Q: What is the target, and where is the site?

A: It is pyrimidine/purine nucleoside phosphorylase from Prochlorococcus marinus. The site consists mostly of strands, with a few loop residues. All structures and outcomes here are computed; none is measured.

Q: The target reads: MIQKKTLGVMLEGGYEFKTASRKLMQIHSGKLNVKIEGDQDWTFITEGMDFNVPKNSSFCLEVLELVNYTCSYFDD

The starting binder, a nanobody, reads: QVQLVESGGGLVQPGGSLRLSCAASGFTVSDYTMAWFRQAPGKEREGVSWLSSFGDFPTYVDSVKDRFTISRHNANNTVYLQMNMLKPEDTAIYYCAAWPAVTGDDLGEPERYWGQGTQVTVSS

Predicted starting complex, target first:
């Protein structure tokens, strides 16, 4: 079930986030690499792609070009 | 108080090596993203390497890949940048930076902390 949905902008640079709820990140423009806790390698994400982050986890982003995104939060 | 103190810069010949140190206080280095940036004369500051608080996610810009190694040493609360195969274009002031993971579930911009910098000069 979706608890909320937010729109945002991320500037170029590195980010680390710790999650409580499961998230769906939808990328509307820009470029980033993502690495979720437990992954071996970074995954390249660009316009029109999305990725899921499990609840009670963490993830890192390397924003290569300014990113516009939607983040959906789920109460699973 | 968060404080970052860089050391280990100096003058070195092309092909040489240096190891930079960033001693941290006011926080535990394993809890923060630790990063190295550099700024060459007349240029904007650029990222060089990042190490996530997970400890297993090192990132390097393409120009330093396979030559530079970032490492975290928790026992002395210090982060290092081992720089090998140095080139004149690596000449810059090198800055240590640190920021916490964004917590509380919402996405946002972390507060970033900077050291004072240490000069690295690669010249024959």
């Amino acid at each position: 079930m979706i608890q909320k949905k937010t729109l945002g902008v991320m500037l170029e640079g590195g980010y680390e986030f710790k999650t409580a709820s499961r998230k769906l990140m939808q990328i509307h423009s820009g470029k980033l690499n993502v690495k979720i806790e437990g992954d071996q390698d970074w995954t390249f994400i660009t316009e029109g792609m999305d990725f899921n982050v499990p609840k009670n986890s963490s993830f890192c982003l390397e924003v290569l070009e300014l990113v516009n995104y939607t983040c959906s939060y789920f109460d699973d | 108080q968060v404080q970052l103190v860089e050391s280990g810069g100096g003058l070195v010949q092309p092909g040489g090596s240096l190891r930079l140190s960033c001693a941290a206080s006011g926080f535990t280095v394993s809890d923060y993203t630790m990063a190295w940036f550099r700024q060459a004369p007349g240029k904007e500051r650029e990222g060089v390497s990042w190490l996530s608080s997970f400890g297993d996610f090192p990132t390097y810009v393409d120009s330093v890949k396979d030559r530079f190694t970032i490492s975290r040493h928790n026992a002395n609360n210090t982060v290092y940048l081992q720089m090998n195969m140095l080139k004149p274009e690596d000449t810059a002031i090198y800055y240590c930076a640190a920021w916490p993971a964004v917590t509380g579930d919402d996405l946002g911009e972390p507060e970033r902390y900077w050291g004072q910098g240490t000069q690295v000069t690669v010249s024959s």

Numbering is sequential along each chain, and changes are always in the binder. The opening round puts asparagine in place of Ala101, leucine in place of Asp106, lysine in place of Glu109 and threonine in place of Pro110, all in CDR3. Ala101 touches target Glu16 and Lys18, Asp106 pairs with Lys4, Glu109 hydrogen-bonds to Tyr15, and Pro110 has no steady partner. Is predicted binding increased, decreased or unchanged?

A: Decreased, with no reliable pose. Losing the Lys4 salt bridge may contribute. The start remains the reference, the best design so far, on which each round builds.

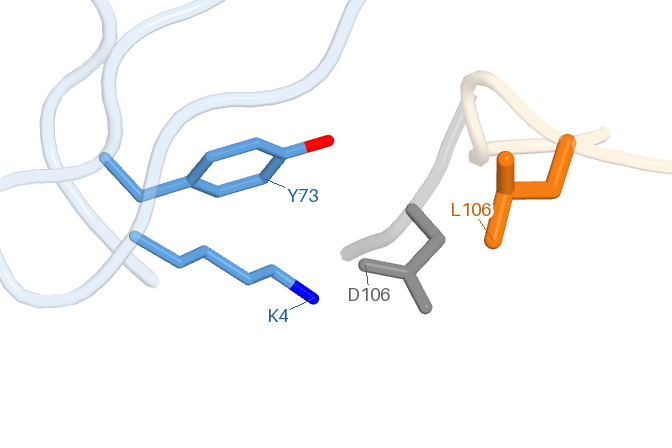
Leucine in place of Asp106, overlaid on the earlier pose by target Lys4 and Tyr73, with the old side chain gray, the new orange and target residues blue. Only one of the repeated predictions is pictured each time, with dashes for its possible hydrogen bonds; the description keeps to bonds found in a majority of the models.

Q: Leu107 in CDR3 nestles among target Phe17, Met25, Phe59, Tyr69 and Cys71. Does tyrosine in its place leave binding unchanged?

A: No, predicted binding goes down, and placement becomes uncertain. This hydrophobic pocket probably suits a smaller, aliphatic group.

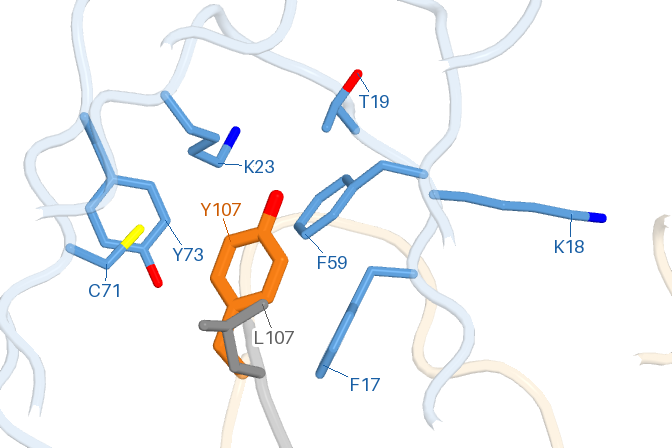
Tyrosine in place of Leu107, with target Phe17, Phe59 and Cys71.

Q: Phe54 in CDR2 lies against target Glu16, Ser58, Phe59 and Cys60. Does histidine in its place help or harm?

A: It helps predicted binding and becomes the reference. His54 touches target Gly14, Tyr15, Trp42 and Cys60, and its polar ring hydrogen-bonds to Glu62, which may explain the gain.

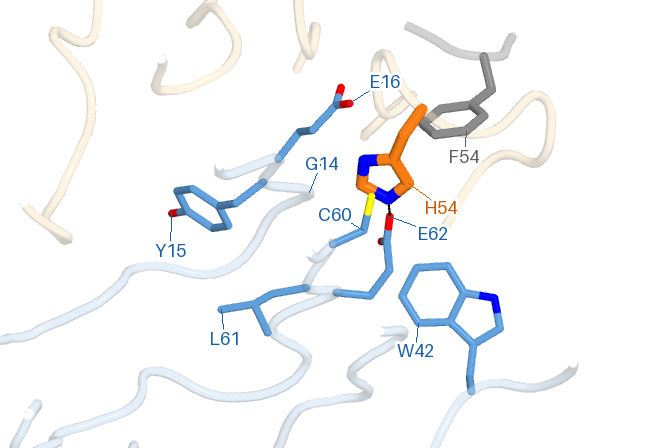
Histidine in place of Phe54, overlaid on the new pose, with target Trp42, Cys60 and Glu62.

Q: Next come valine in place of His54, glutamate in place of Leu107, valine in place of Glu109 and isoleucine in place of Arg112. Besides the contacts at 54 and 107, Glu109 hydrogen-bonds to target Leu11 and Arg112 to Tyr15. What is the predicted consequence?

A: Steep decline, without a credible pose. Burying charge in the pocket is one plausible cause.

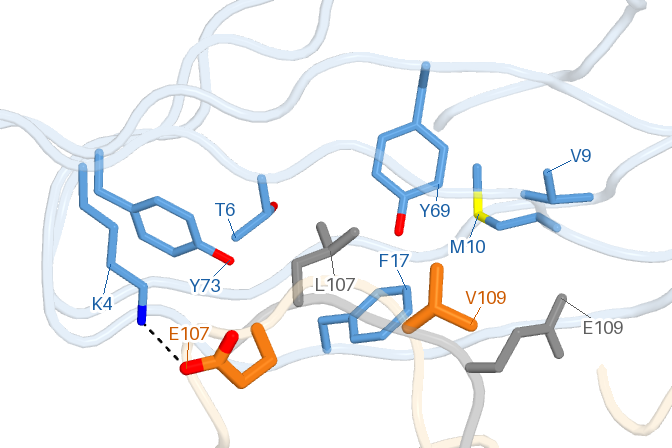
Glutamate in place of Leu107 and valine in place of Glu109, with target Met10, Phe17 and Tyr69.

Q: Thr33 in CDR1 hydrogen-bonds to the backbone of target Gly14. Should tyrosine in its place go into affinity maturation?

A: No, it is predicted to undermine binding. The ring rests on Gly14 without that bond, and binder His54 leaves target Trp42 and Cys60, perhaps displaced by the bulk.

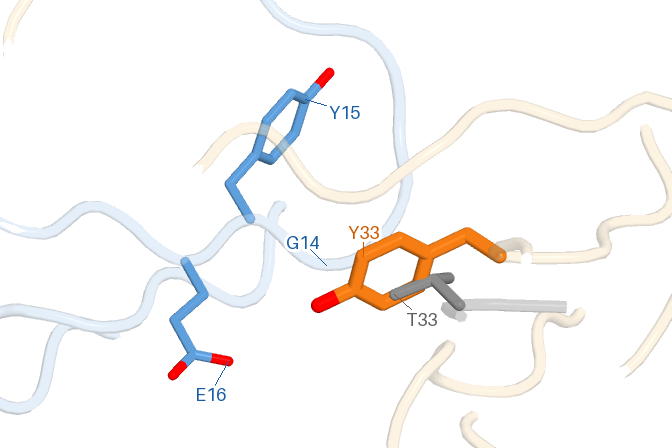
Tyrosine in place of Thr33, with target Gly14, Tyr15 and Glu16.

Q: Take asparagine in place of Thr33, methionine in place of Phe57, isoleucine in place of Val102 and phenylalanine in place of Pro110. Thr33 holds target Gly14, Phe57 lacks steady contact, Val102 pairs backbones with Glu16 and Lys18, and Pro110 touches Tyr15. Does this retain, exceed or fall short of the reference's binding?

A: It falls far short in the prediction. No dependable pose emerges, and no single change can be blamed.

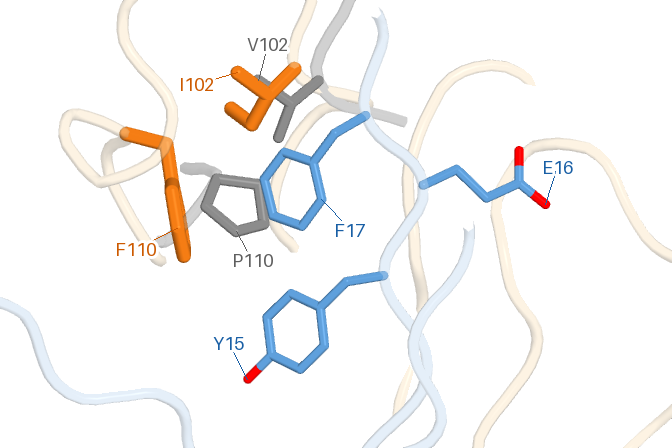
Isoleucine in place of Val102 and phenylalanine in place of Pro110, with target Tyr15, Glu16 and Phe17.

Q: How would you classify tyrosine alone in place of Pro110, which touches target Tyr15?

A: Predicted binding is sharply decreased. With no settled pose, the contacts offer no explanation.

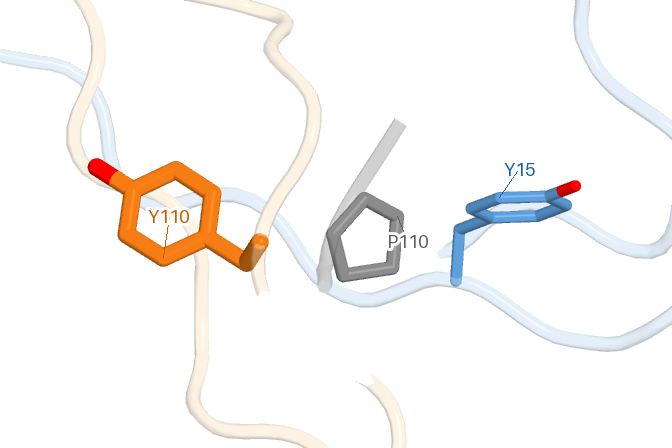
Tyrosine in place of Pro110, with target Tyr15.

Q: His54 still hydrogen-bonds to target Glu62. Is binding unchanged with tryptophan in its place?

A: No, predicted binding rises, giving a new reference. The binder shifts, and Trp54 meets target Glu16, Glu37, Ser58 and Cys60. Its broader ring may more than repay the lost bond.

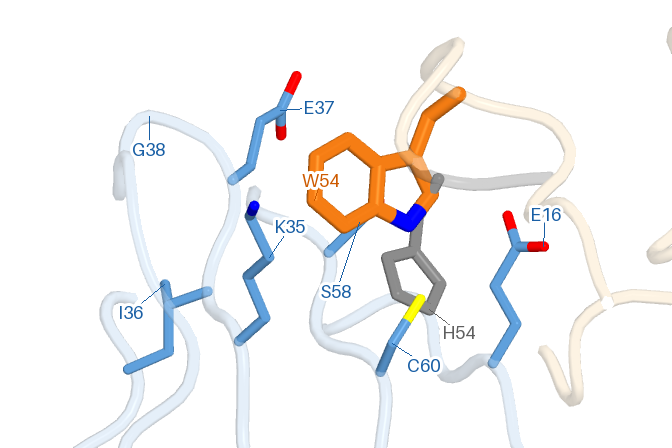
Tryptophan in place of His54, overlaid on the new pose, with target Glu16, Glu37 and Cys60.

Q: Consider valine in place of Ser52, isoleucine in place of Leu107, aspartate in place of Gly108 and tyrosine in place of Arg112. Ser52 and Gly108 only graze the target, Leu107 fills its pocket, and Arg112 hydrogen-bonds to its Gly14. Help or harm?

A: The set helps predicted binding and is carried forward. The pose moves again. Ile107 adds target Lys23 and Phe59, plus backbone hydrogen bonds to Tyr69 and Tyr73. Tyr112 packs against and hydrogen-bonds to target Leu11 and Tyr15. These look the likeliest contributors, since Val52 and Asp108 make little contact, but none is isolated.

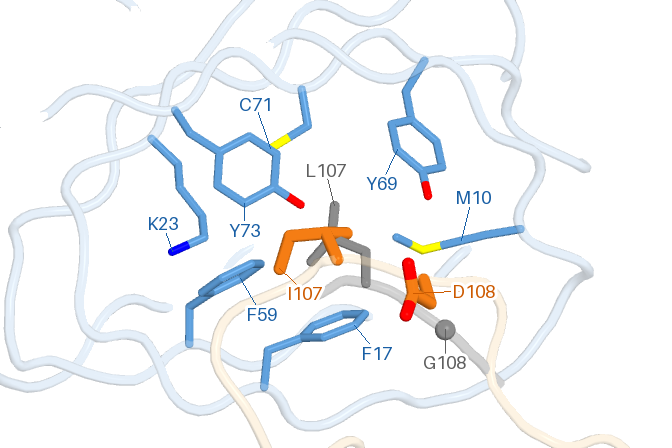
Isoleucine in place of Leu107 and aspartate in place of Gly108, with target Phe17, Tyr69 and Tyr73.

Q: Trp54 now covers target Gly14, Tyr15, Glu16 and Cys60. What is predicted for histidine in its place?

A: Decline. Here histidine finds no lasting contact, suggesting that this pose needs the larger ring.

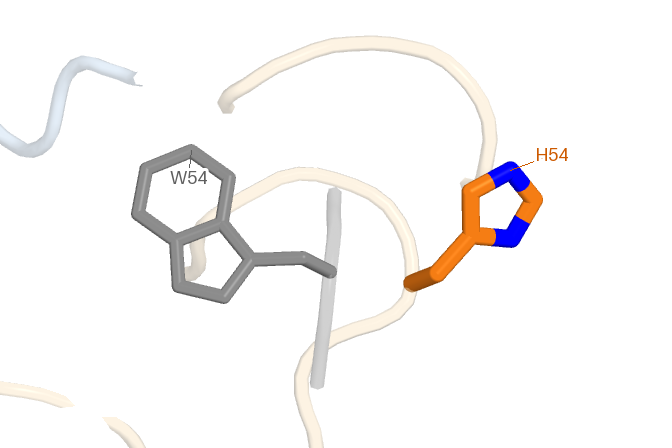
Histidine in place of Trp54, overlaid on the new pose, with no target residue near enough to draw.

Q: Val102 pairs backbones with target Glu16 and touches Phe17. Is proline in its place worth keeping?

A: No, it is expected to undermine binding badly. Proline touches target Glu16, Phe17 and Lys18, but the pairing vanishes, probably because it has no backbone NH to donate.

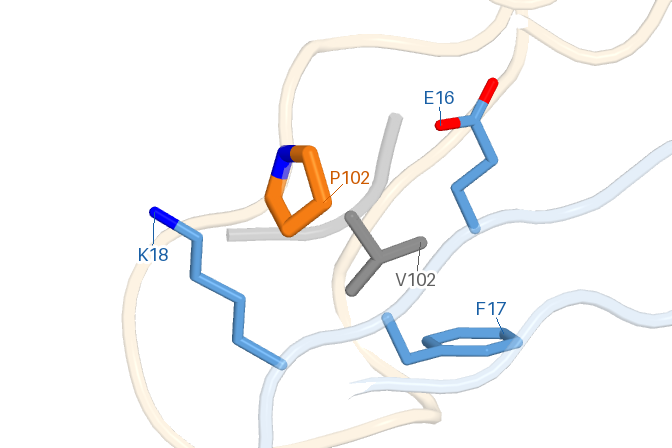
Proline in place of Val102, with target Glu16, Phe17 and Lys18.

Q: Glu109 leans on target Val9. How does leucine in its place compare with the reference?

A: Its predicted binding falls short. Leucine keeps no steady contact, so its hydrophobicity apparently buys nothing.

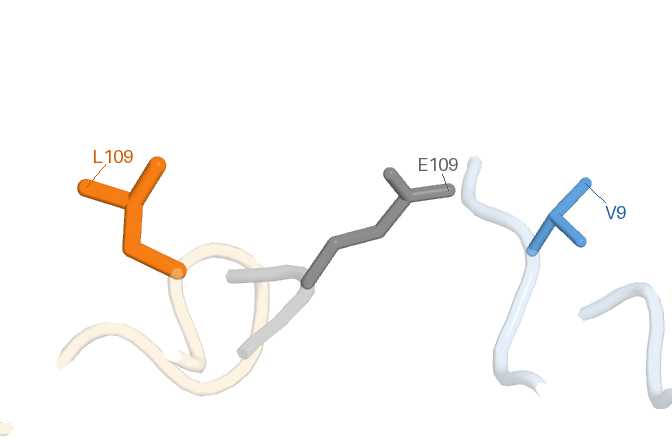
Leucine in place of Glu109, with target Val9.

Q: Classify glutamine in place of both Trp50 and Trp99, isoleucine in place of Trp54 and glutamate in place of Ile107. The tryptophans together cover target Glu12 through Glu16, Trp50 also reaches Glu62 through Leu64, and Ile107 occupies the pocket.

A: Predicted binding is greatly decreased, with no trustworthy pose. Stripping aromatic surface while charging the pocket probably costs too much.

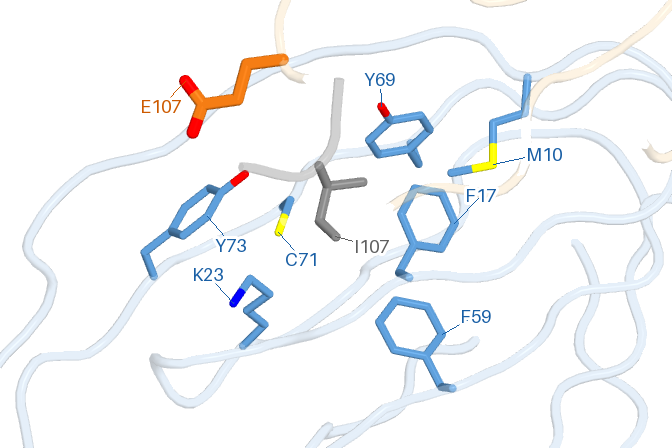
Glutamate in place of Ile107, overlaid on the earlier pose, with target Phe17, Phe59 and Tyr69.

Q: Suppose we restore phenylalanine in place of Trp54, leucine in place of Ile107, glycine in place of Asp108 and arginine in place of Tyr112. All but Asp108 sit firmly on the target. Is binding unchanged?

A: No, predicted binding drops steeply. Phe54 keeps only target Glu16 and Cys60, Leu107 lacks the backbone bonds, and Gly108 and Arg112 merely brush the surface. Binder Val52 alone apparently cannot sustain the earlier gains.

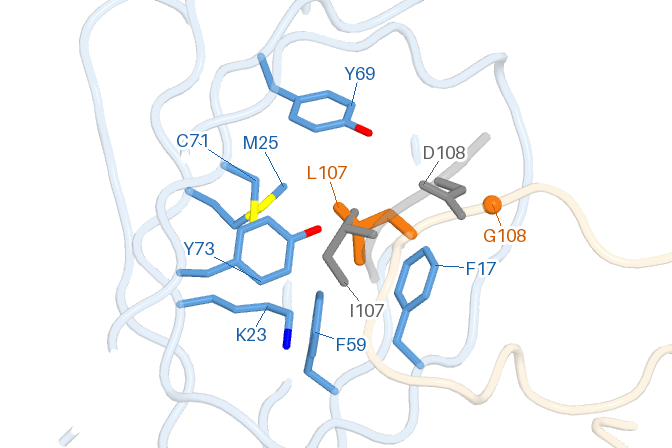
Leucine in place of Ile107 and glycine in place of Asp108, with target Phe17, Met25 and Tyr69.

Q: Pro110 still touches target Tyr15. Does phenylalanine in its place help or harm?

A: It helps in the prediction and joins the reference. Phe110 contacts both target Tyr15 and Phe17, plausibly extending the aromatic packing. The earlier losses with rings here came in a different reference, so context may matter.

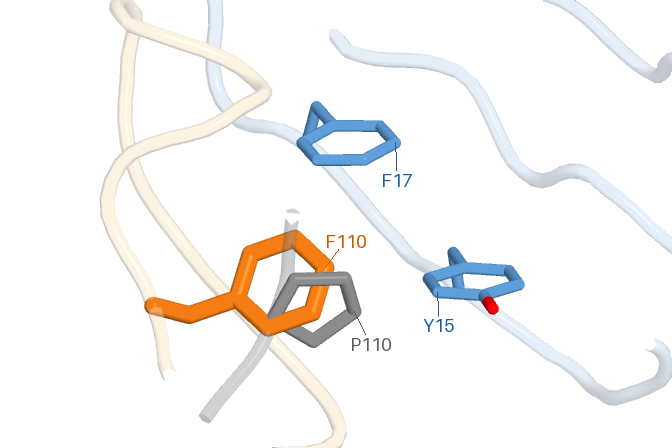
Phenylalanine in place of Pro110, with target Tyr15 and Phe17.

Q: What about valine in place of Thr33, tyrosine in place of Val102, leucine in place of Ile107 and arginine in place of Tyr112? The old residues engage, respectively, target Gly14, Glu16 and Lys18, the pocket, and Leu11 and Tyr15.

A: A large predicted decline, leaving the pose unresolved. Losing the binder's hydroxyls at 33 and 112 may contribute.

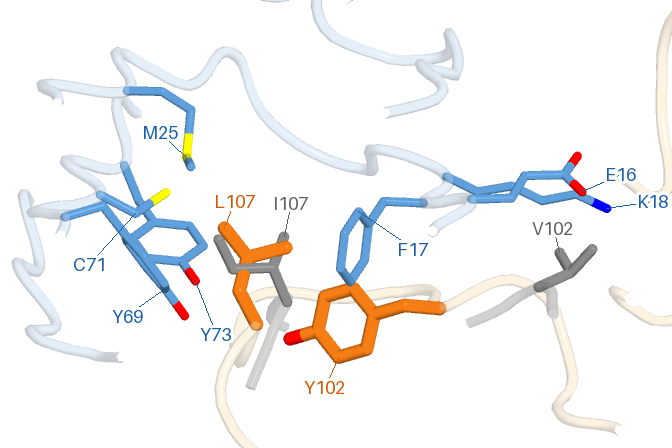
Leucine in place of Ile107 and tyrosine in place of Val102, with target Glu16, Phe17 and Met25.

Q: Should we adopt methionine in place of Asp106, phenylalanine in place of Ile107, threonine in place of Asp108 and tryptophan in place of Tyr112? Asp106 pairs with target Lys4, Asp108 skims Thr6 and Tyr69, and the others hold the contacts just described.

A: No, predicted binding suffers heavily, and no convincing pose forms. A crowded pocket and a lost salt bridge are possible causes.

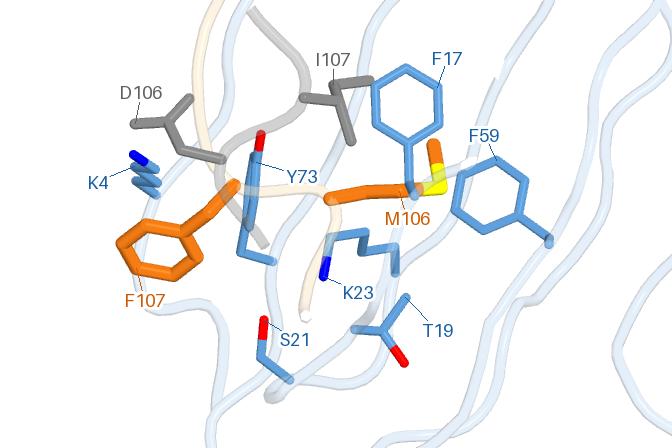
Phenylalanine in place of Ile107 and methionine in place of Asp106, overlaid on the earlier pose, with target Lys4, Phe17 and Phe59.

Q: Does glutamate in place of Asp106, the partner of target Lys4, retain, exceed or fall short of the reference's binding?

A: It roughly retains it in the prediction. The salt bridge survives, so charge probably matters more than length. The reference keeps aspartate.

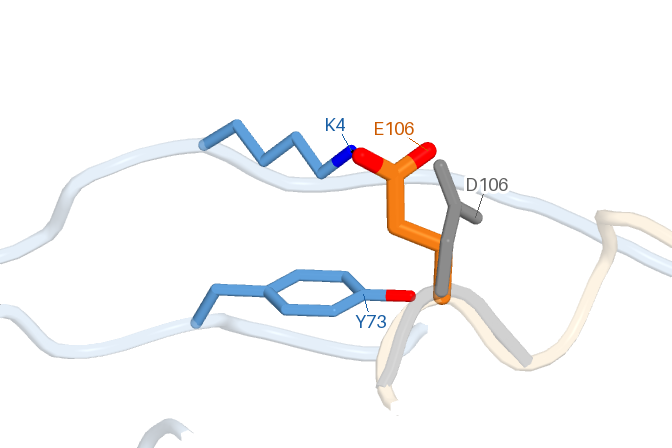
Glutamate in place of Asp106, with target Lys4 and Tyr73.

Q: Which design is best overall?

A: The one carrying Val52, Trp54, Ile107, Asp108, Phe110 and Tyr112. It is confidently placed and predicted to bind far better than the start: QVQLVESGGGLVQPGGSLRLSCAASGFTVSDYTMAWFRQAPGKEREGVSWLVSWGDFPTYVDSVKDRFTISRHNANNTVYLQMNMLKPEDTAIYYCAAWPAVTGDDIDEFEYYWGQGTQVTVSS

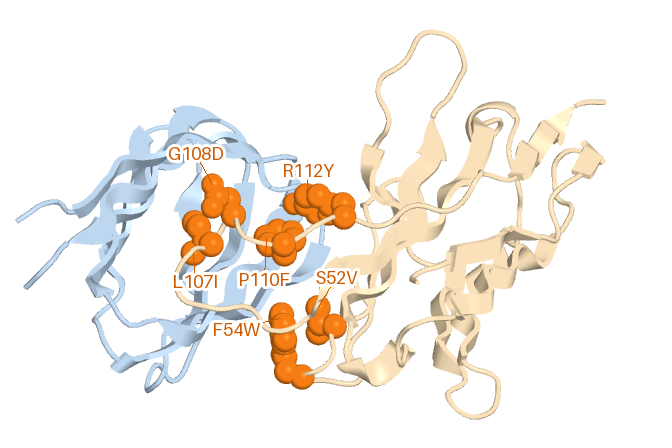
The final complex, target pale blue and binder pale orange, with changed side chains as orange spheres.

Q: What does this target want from a binder?

A: The predictions favor aromatics along target Leu11 through Phe17, supplied by binder Trp50, Trp54, Trp99, Phe110 and Tyr112, with a small hydroxyl-bearing residue at 33 beside target Gly14. They favor binder residues 101 to 105 pairing backbones with target Glu16 and Lys18, acids at 105 and 106 facing target Lys23 and Lys4, and a branched aliphatic residue at 107 in the pocket. They disfavor rings or charge at 107, proline at 102, bulk at 33, leucine at 109 and a smaller side chain at 54.